The starting design is a 122-residue nanobody modelled against a pyrin domain-containing protein from Takifugu rubripes, which it holds mainly through CDR2 and CDR3.

Target sequence: ASPTPPDILLNVLEHLTEDEFDKFKFYLKDPAGMGGFNPINEGQIDKKKRTVIVDLMVKAYKDQGAVEVTQKILEKIPRNDILQNLSAVSSDPEGQFLF

Starting nanobody: QVQLQESGGGLVQAGGSLRLSCAASGRTGRLKAMGWFRQAPGKEREFVAAVILGLGLTYNADSVKGRFTISRDNAKNTVSLQMNSLKPEDTAVYYCAASEEYDFEEEAIAYWGQGTQVTVSS

The predicted pose of the binder on its target:
Amino acid sequence: ASPTPPDILLNVLEHLTEDEFDKFKFYLKDPAGMGGFNPINEGQIDKKKRTVIVDLMVKAYKDQGAVEVTQKILEKIPRNDILQNLSAVSSDPEGQFLF
Amino acid sequence: QVQLQESGGGLVQAGGSLRLSCAASGRTGRLKAMGWFRQAPGKEREFVAAVILGLGLTYNADSVKGRFTISRDNAKNTVSLQMNSLKPEDTAVYYCAASEEYDFEEEAIAYWGQGTQVTVSS
Repeated sequence: ASPTPPDILLNVLEHLTEDEFDKFKFYLKDPAGMGGFNPINEGQIDKKKRTVIVDLMVKAYKDQGAVEVTQKILEKIPRNDILQNLSAVSSDPEGQFLF
Repeated sequence: QVQLQESGGGLVQAGGSLRLSCAASGRTGRLKAMGWFRQAPGKEREFVAAVILGLGLTYNADSVKGRFTISRDNAKNTVSLQMNSLKPEDTAVYYCAASEEYDFEEEAIAYWGQGTQVTVSS
């Protein structure tokens, strides 16, 4: 089936080891790493499964915000291999463009 | 606005392979997912494969799992669909699709290509 935001979020969290998932939850509580998103309360996060964390993120940040928060946290863990490294601008001298 | 241009369609015998490409142009900075739908004559359009831009996650419909591979060209805003072990049932018009949301349900698609015909003969 076509991917939806909860499916995307759960898929990401399932790629994390237990240690990395603990770091993910740590960063959800840490306002310094959130890039303008409000952190989620510690009491809501501790000992929760990946599915519960997905639900909490969607409630706190909405679908699109939850994915954005997830991307930011993946940079900090880090798990940049999950993040696709996007080239914002082509370096081709001919001004190669997205056509 | 965004324009999507497919290429690579054609006629191939069953068991063969084809590679479709889709190039996105225009104001592509807001795109968050790209992929493919297909429509066979007399049938509804169906999801084939998607990549979530920025996360590198890919998804395939069950009917093509193991045979089709979606990939992204990091140097270009281009996605490709490698189609192996093709069957007559894969005959359809293949549409490139793009979303400005992290959601690839048909209703979330903002831009569609014109389609490219893939015909698999027995």

Residues are numbered sequentially along each chain, without an antibody scheme. CDR3 lies along the target's N-terminal segment, Ser2 to Pro5, and reaches the helix carrying Gln64, Val67 and Gln71. CDR2 covers target Pro3, Ile8, Asn11 and Gln71, while CDR1's Lys32 forms a salt bridge with target Glu68. All structures here are computed, and every verdict on binding is a prediction drawn from them, not a measurement. Each mutant is compared with the parent, the best design up to that point.

Glu101Leu/Tyr102Phe changes two CDR3 residues that lie against target Gln64; the tyrosine also touches Val67 and hydrogen bonds to Gln71. The calculation favors this mutant, and it becomes the parent. Both new residues still meet Gln64, and Phe102 keeps Val67 and a backbone hydrogen bond to Gln64. The nanobody shifts, losing the Gln71 bond and the Lys32 salt bridge but pairing its Gly56 backbone with that of target Ile82. Less polar side chains may be easier to bury here.

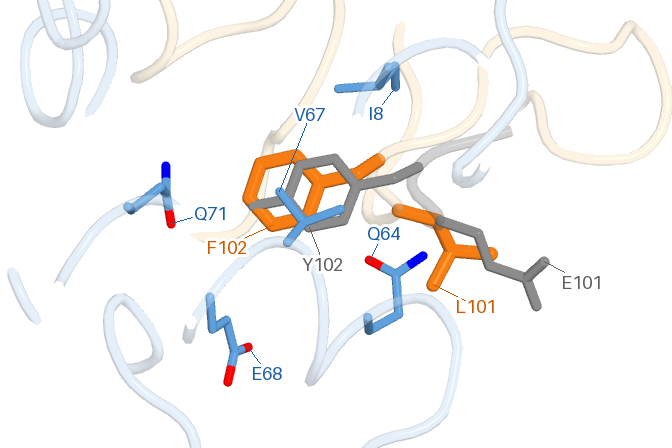
Glu101Leu/Tyr102Phe near target Gln64, Val67 and Gln71, with old side chains gray, new ones orange and target residues blue. Throughout, dashed lines are the polar contacts of just the one model drawn; the text counts only contacts that most of the models share.

In Gly29Asn/Glu105Ile, the CDR1 glycine only grazes target Asp92 and Glu94, and the CDR3 glutamate rests on Thr4. The pair is predicted to diminish binding. Asn29 finds no lasting partner, and Ile105 merely brushes the target's N-terminal segment. The Lys32 salt bridge returns, but apparently does not make up for losing the backbone pairing with target Ile82.

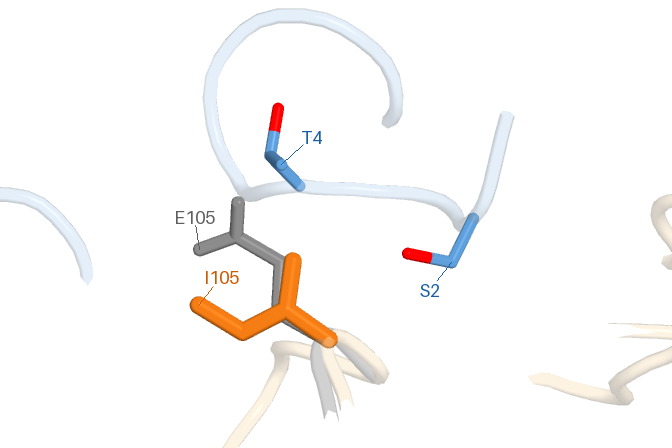
Glu105Ile beside target Ser2 and Thr4, with the parent overlaid on the new pose.

Leu55Arg/Leu101Val replaces a CDR2 leucine lying on target Val12 and Gln71, and the CDR3 leucine on Gln64. This is expected to be a much weaker binder. No reliable pose emerges, though a charge at 55 plausibly suits its partly nonpolar surroundings poorly.

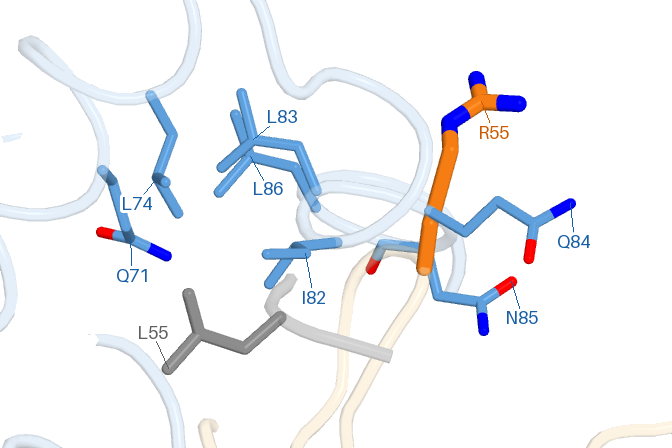
Leu55Arg placed on the parent's pose, near target Gln71, Leu74 and Leu83.

Leu53Lys/Gly54Ala/Phe102Leu alters two CDR2 residues that skim the target around Gln71 and Ile82 to Leu86, plus the ring on Gln64 and Val67. The calculation disfavors it. In a shifted pose, Lys53 reaches target Asn85, Phe97 and Phe99, Ala54 hardly touches Ile82, and Leu102 trades Gln64 for Ile8. The backbone hydrogen bonds to target Gln64 and Ile82 both disappear, which may outweigh the new packing.

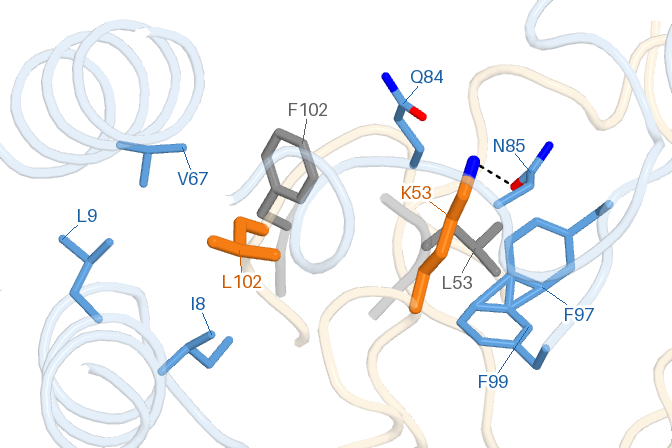
Phe102Leu and Leu53Lys with target Ile8, Val67, Asn85, Phe97 and Phe99.

Gly29Lys/Glu105Tyr returns to the glycine near target Asp92 and Glu94 and the glutamate on Thr4. A weaker binder is expected. Lys29 makes no steady contact despite the nearby acids, and Tyr105 just grazes target Ser2. Some contacts appear elsewhere as the pose moves, but binder Tyr59 loses its hydrogen bond to target Asn11, and binder Phe104 its backbone pairing with Pro3, a likely cost.

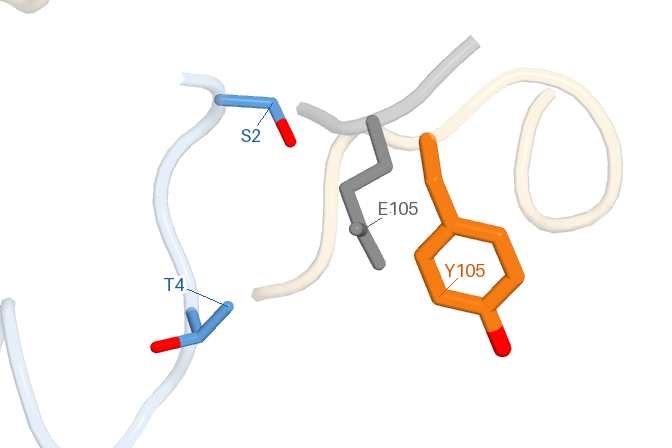
Glu105Tyr beside target Ser2 and Thr4.

Leu55Ile/Leu101Thr puts β-branched residues in place of the leucines on target Val12, Gln71 and Gln64. Binding is predicted to diminish sharply. The model finds no dependable placement, so contacts cannot explain the result, but keeping 55 hydrophobic is evidently not enough in this pair.

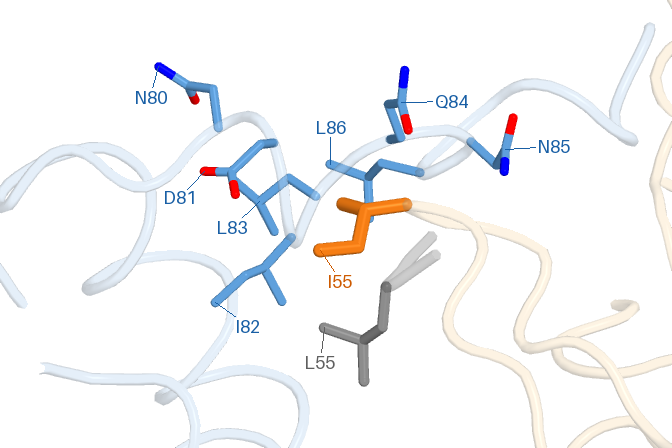
Leu55Ile placed on the parent's pose, near target Ile82, Leu83 and Gln84.

Arg27Ile/Leu31Ile falls in CDR1, where the arginine forms a salt bridge with target Glu94 and the leucine has no regular partner. Predicted binding is about unchanged, and the parent is kept. Neither isoleucine engages the target, so this peripheral salt bridge seems to be worth little.

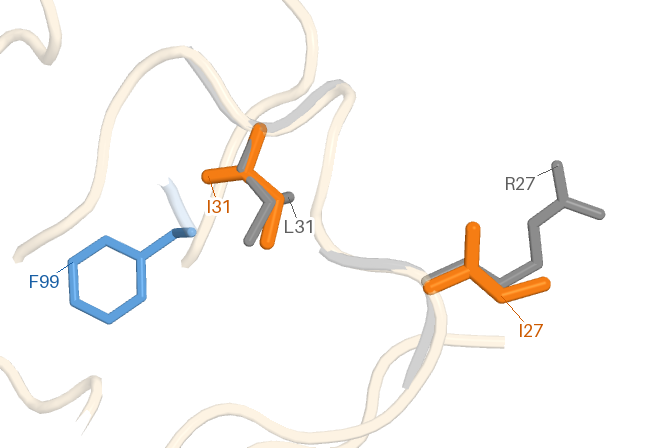
Arg27Ile/Leu31Ile and target Phe99, with the parent overlaid on the new pose.

Tyr59Met/Glu105Gln changes the glutamate on target Thr4 and a CDR2 tyrosine that covers Pro3, Ile8 and Asn11, hydrogen bonding to the last. It is predicted to boost binding and is adopted as the parent. Met59 lies on target Pro3, Asp7 and Ile8, and Gln105 spans Ser2 and Thr4. Elsewhere, binder Gly54 and Asn74 gain hydrogen bonds to target Gln71 and Leu86, respectively. A flexible methionine may let CDR2 settle, and a neutral amide may suit the small polar residues, but the two effects cannot be separated.

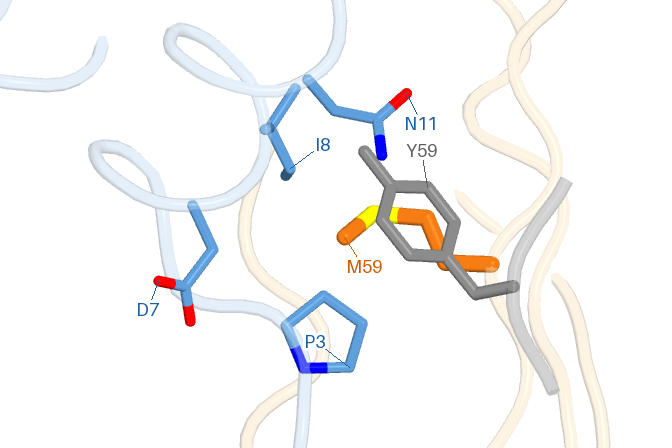
Tyr59Met among target Pro3, Asp7, Ile8 and Asn11.

Val51Ile/Leu55Asp/Leu57Gly lies wholly in CDR2: the valine has no steady contact, Leu55 now sits on target Val67 and Gln71, and Leu57 on Ile8 and Asn11. The calculation strongly disfavors it. Ile51 remains out of contact, Asp55 moves to target His15, Gly57 scarcely reaches the surface, and the recently gained hydrogen bonds are lost. Removing both leucines probably strips the loop of much of its hydrophobic hold.

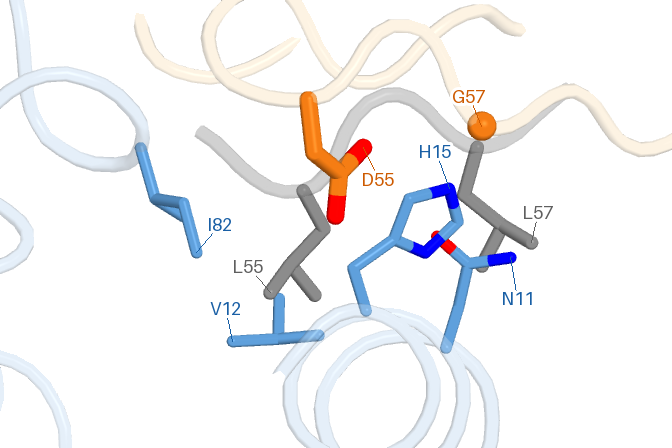
Leu55Asp/Leu57Gly near target Asn11, Val12 and His15, with the parent overlaid on the new pose.

Leu57Val/Phe102His replaces the leucine on target Ile8 and Asn11 and the ring on Gln64 and Val67. This mutant is expected to be a weaker binder. His102 keeps the ring's contacts, whereas Val57 only brushes target Asn11 and Val12. Valine may be too short, although histidine's polarity could also contribute.

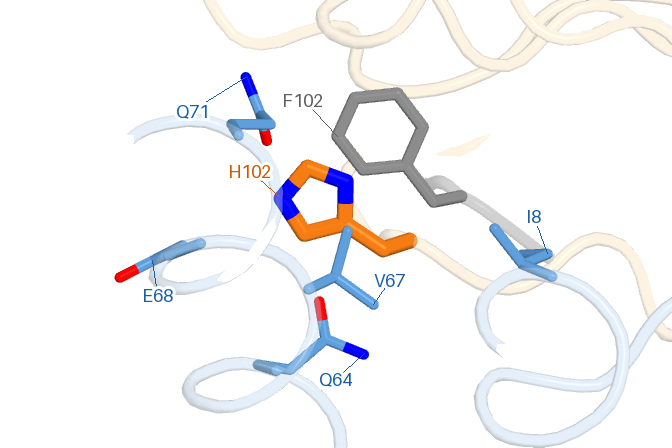
Phe102His beside target Gln64, Val67 and Gln71.

Leu55Tyr/Leu101Met exchanges the leucine on target Val67 and Gln71 and the one on Gln64. A large loss of binding is predicted. No convincing complex forms in the model, leaving it unclear which change is responsible.

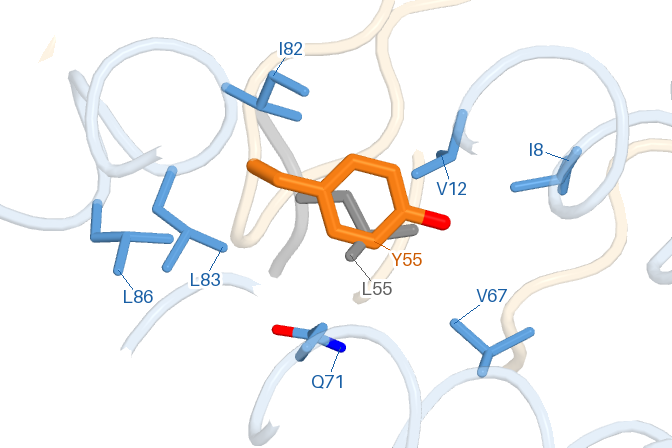
Leu55Tyr with target Val12, Val67, Gln71 and Leu83.

Lys32Glu/Leu53Lys/Phe102Leu takes in a lysine now just grazing target Gln64, a leucine grazing Leu86, and the ring on Gln64 and Val67. It is heavily disfavored by the calculation. The pose is too uncertain to read. The last two changes appeared in an earlier disfavored mutant, and Glu32 might add repulsion from target Glu68.

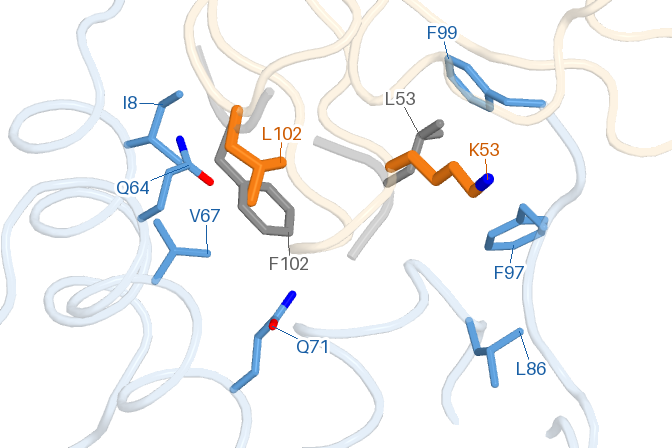
Phe102Leu and Leu53Lys with target Gln64, Val67, Leu86 and Phe97.

Met34Glu/Leu55Phe/Gly56Arg changes a CDR1 methionine with no steady target contact, the leucine on target Val67 and Gln71, and the glycine paired with the Ile82 backbone. This is expected to be a stronger binder, and it takes over as parent. Phe55 contacts target Val12, Val67, Gln71, Leu74 and Leu83, apparently filling a largely hydrophobic pocket. Arg56 keeps the backbone pairing, lies along target Ile82 and Gln84, and hydrogen bonds to the Leu83 backbone. Binder Gly54 also pairs with the target's Gln84 backbone. Glu34 makes no contact, so the gain probably comes from CDR2.

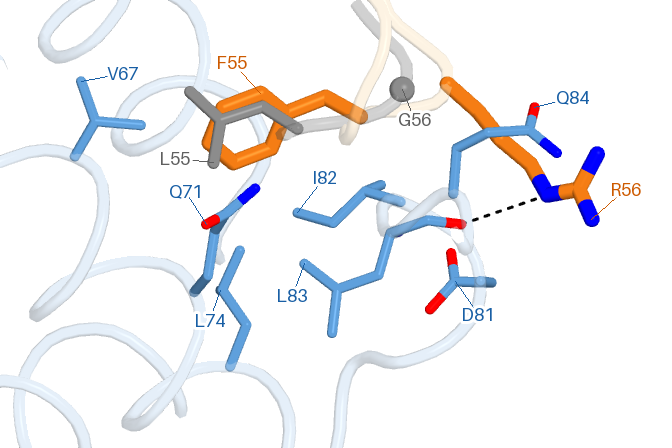
Leu55Phe/Gly56Arg among target Val67, Gln71, Leu74, Ile82, Leu83 and Gln84.

Leu57Glu/Asp103Glu alters the leucine on target Asn11 and the CDR3 aspartate on Pro5. It is predicted to diminish binding greatly. Glu57 hydrogen bonds to target Asn11 and His15, while Glu103 stays on Pro5 but comes close to target Asp63. That repulsion, and the cost of placing a charge where leucine packed, may outweigh the new bonds.

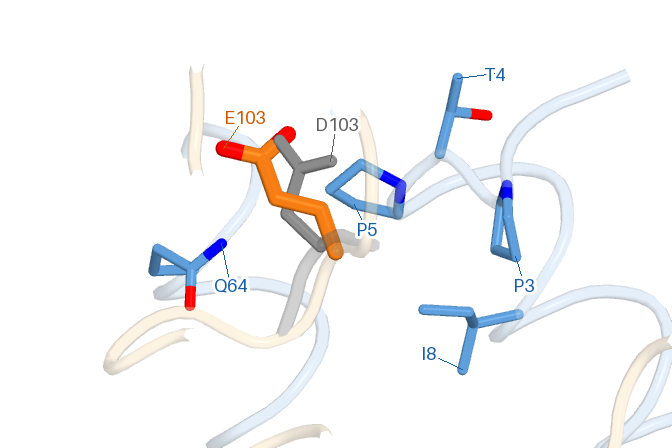
Asp103Glu near target Pro3, Pro5 and Gln64.

Phe55Tyr/Leu101Lys/Gln105Tyr changes the ring in the target's pocket, the leucine on Gln64 and the glutamine on Ser2 and Thr4. A far weaker binder is expected. No trustworthy pose results. A hydroxyl may fit the pocket badly, as the other Tyr55 mutant would also suggest, but both change position 101 too.

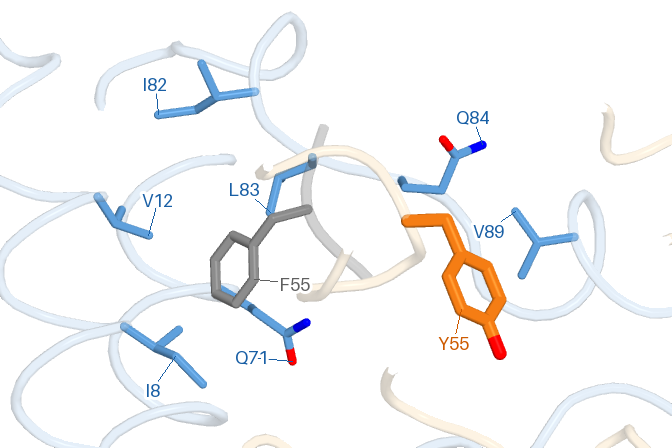
Phe55Tyr placed on the parent's pose, near target Val12, Gln71 and Leu83.

In Leu53Arg/Gly54Ser/Arg56Tyr, the leucine rests on target Val89, the glycine's backbone bonds to Gln71 and Gln84, and the arginine runs along Ile82 to Gln84. The calculation disfavors the combination. Arg53 loses touch with the target, Ser54 bonds only to Gln71, and Tyr56 lies on Leu83 and Gln84 without hydrogen bonding. Losing the backbone pairings with this stretch is the likely penalty.

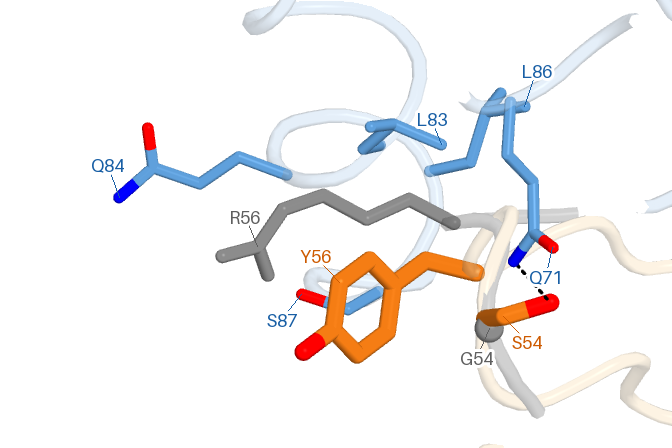
Arg56Tyr and Gly54Ser near target Gln71, Leu83 and Gln84, with the parent overlaid on the new pose.

Arg56Val/Asp103Val/Phe104Ile replaces that same arginine, the aspartate on target Pro5, and the phenylalanine that packs against Pro3 and pairs with its backbone. Predicted binding drops steeply. Val56 retains only target Ile82, Val103 stays on Pro5, and Ile104 still touches Pro3 but bonds to Ser2 instead. Binder Gln105 also leaves target Thr4. Both loops seem to loosen, despite new hydrogen bonds to target Gln84.

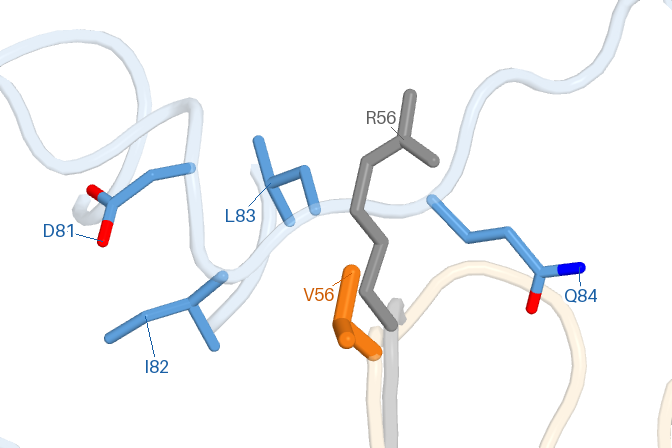
Arg56Val beside target Ile82, Leu83 and Gln84.

Thr28Leu/Leu31Ile changes CDR1 residues that lightly touch target Ser90 to Asp92 and Leu86, respectively. The calculation is essentially indifferent, so the parent stays. Both replacements make only glancing contacts, consistent with a position at the rim.

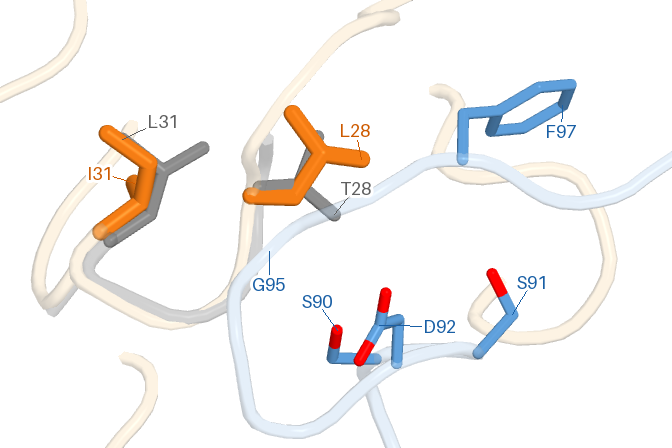
Thr28Leu/Leu31Ile near target Ser90, Ser91 and Asp92.

The best design overall carries Met34Glu/Leu55Phe/Gly56Arg/Tyr59Met/Glu101Leu/Tyr102Phe/Glu105Gln. Its interface is modelled with confidence, and it is expected to be a much stronger binder than the starting nanobody.

Final sequence: QVQLQESGGGLVQAGGSLRLSCAASGRTGRLKAEGWFRQAPGKEREFVAAVILGFRLTMNADSVKGRFTISRDNAKNTVSLQMNSLKPEDTAVYYCAASELFDFQEEAIAYWGQGTQVTVSS

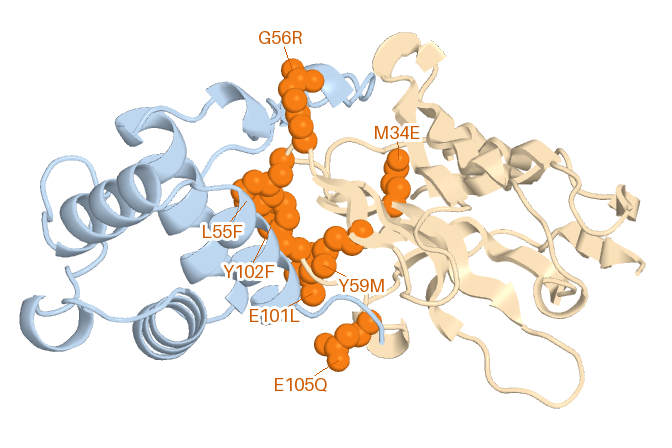
The final complex, with the target pale blue, the binder pale orange and side chains that differ from the start as orange spheres.

Against this target, the predictions favor an interface carried by CDR2 and CDR3, though no change is tested alone. In CDR2 they favor phenylalanine at 55, in the pocket formed by target Val12, Val67, Gln71, Leu74 and Leu83. On either side, Gly54 and Arg56 hydrogen bond to the target's backbone from Ile82 to Gln84. Nonpolar side chains with enough reach complete the loop: Leu53 on target Val89, Leu57 on Asn11, and Met59 on Pro3 and Ile8.

In CDR3 they favor Leu101 and Phe102 against the target's Gln64 helix, short Asp103 on Pro5, Phe104 paired with Pro3, and neutral, polar Gln105 on Ser2 and Thr4. CDR1 positions 27, 28 and 31 appear tolerant.

The predictions argue against charges at 53, 55 or 57, a shortened 57, bulky hydrophobic residues at 105, a longer acid near target Asp63, and changes that break the backbone pairings. Every mutant that changes 55 and 101 together is strongly disfavored, without revealing which position is the more sensitive.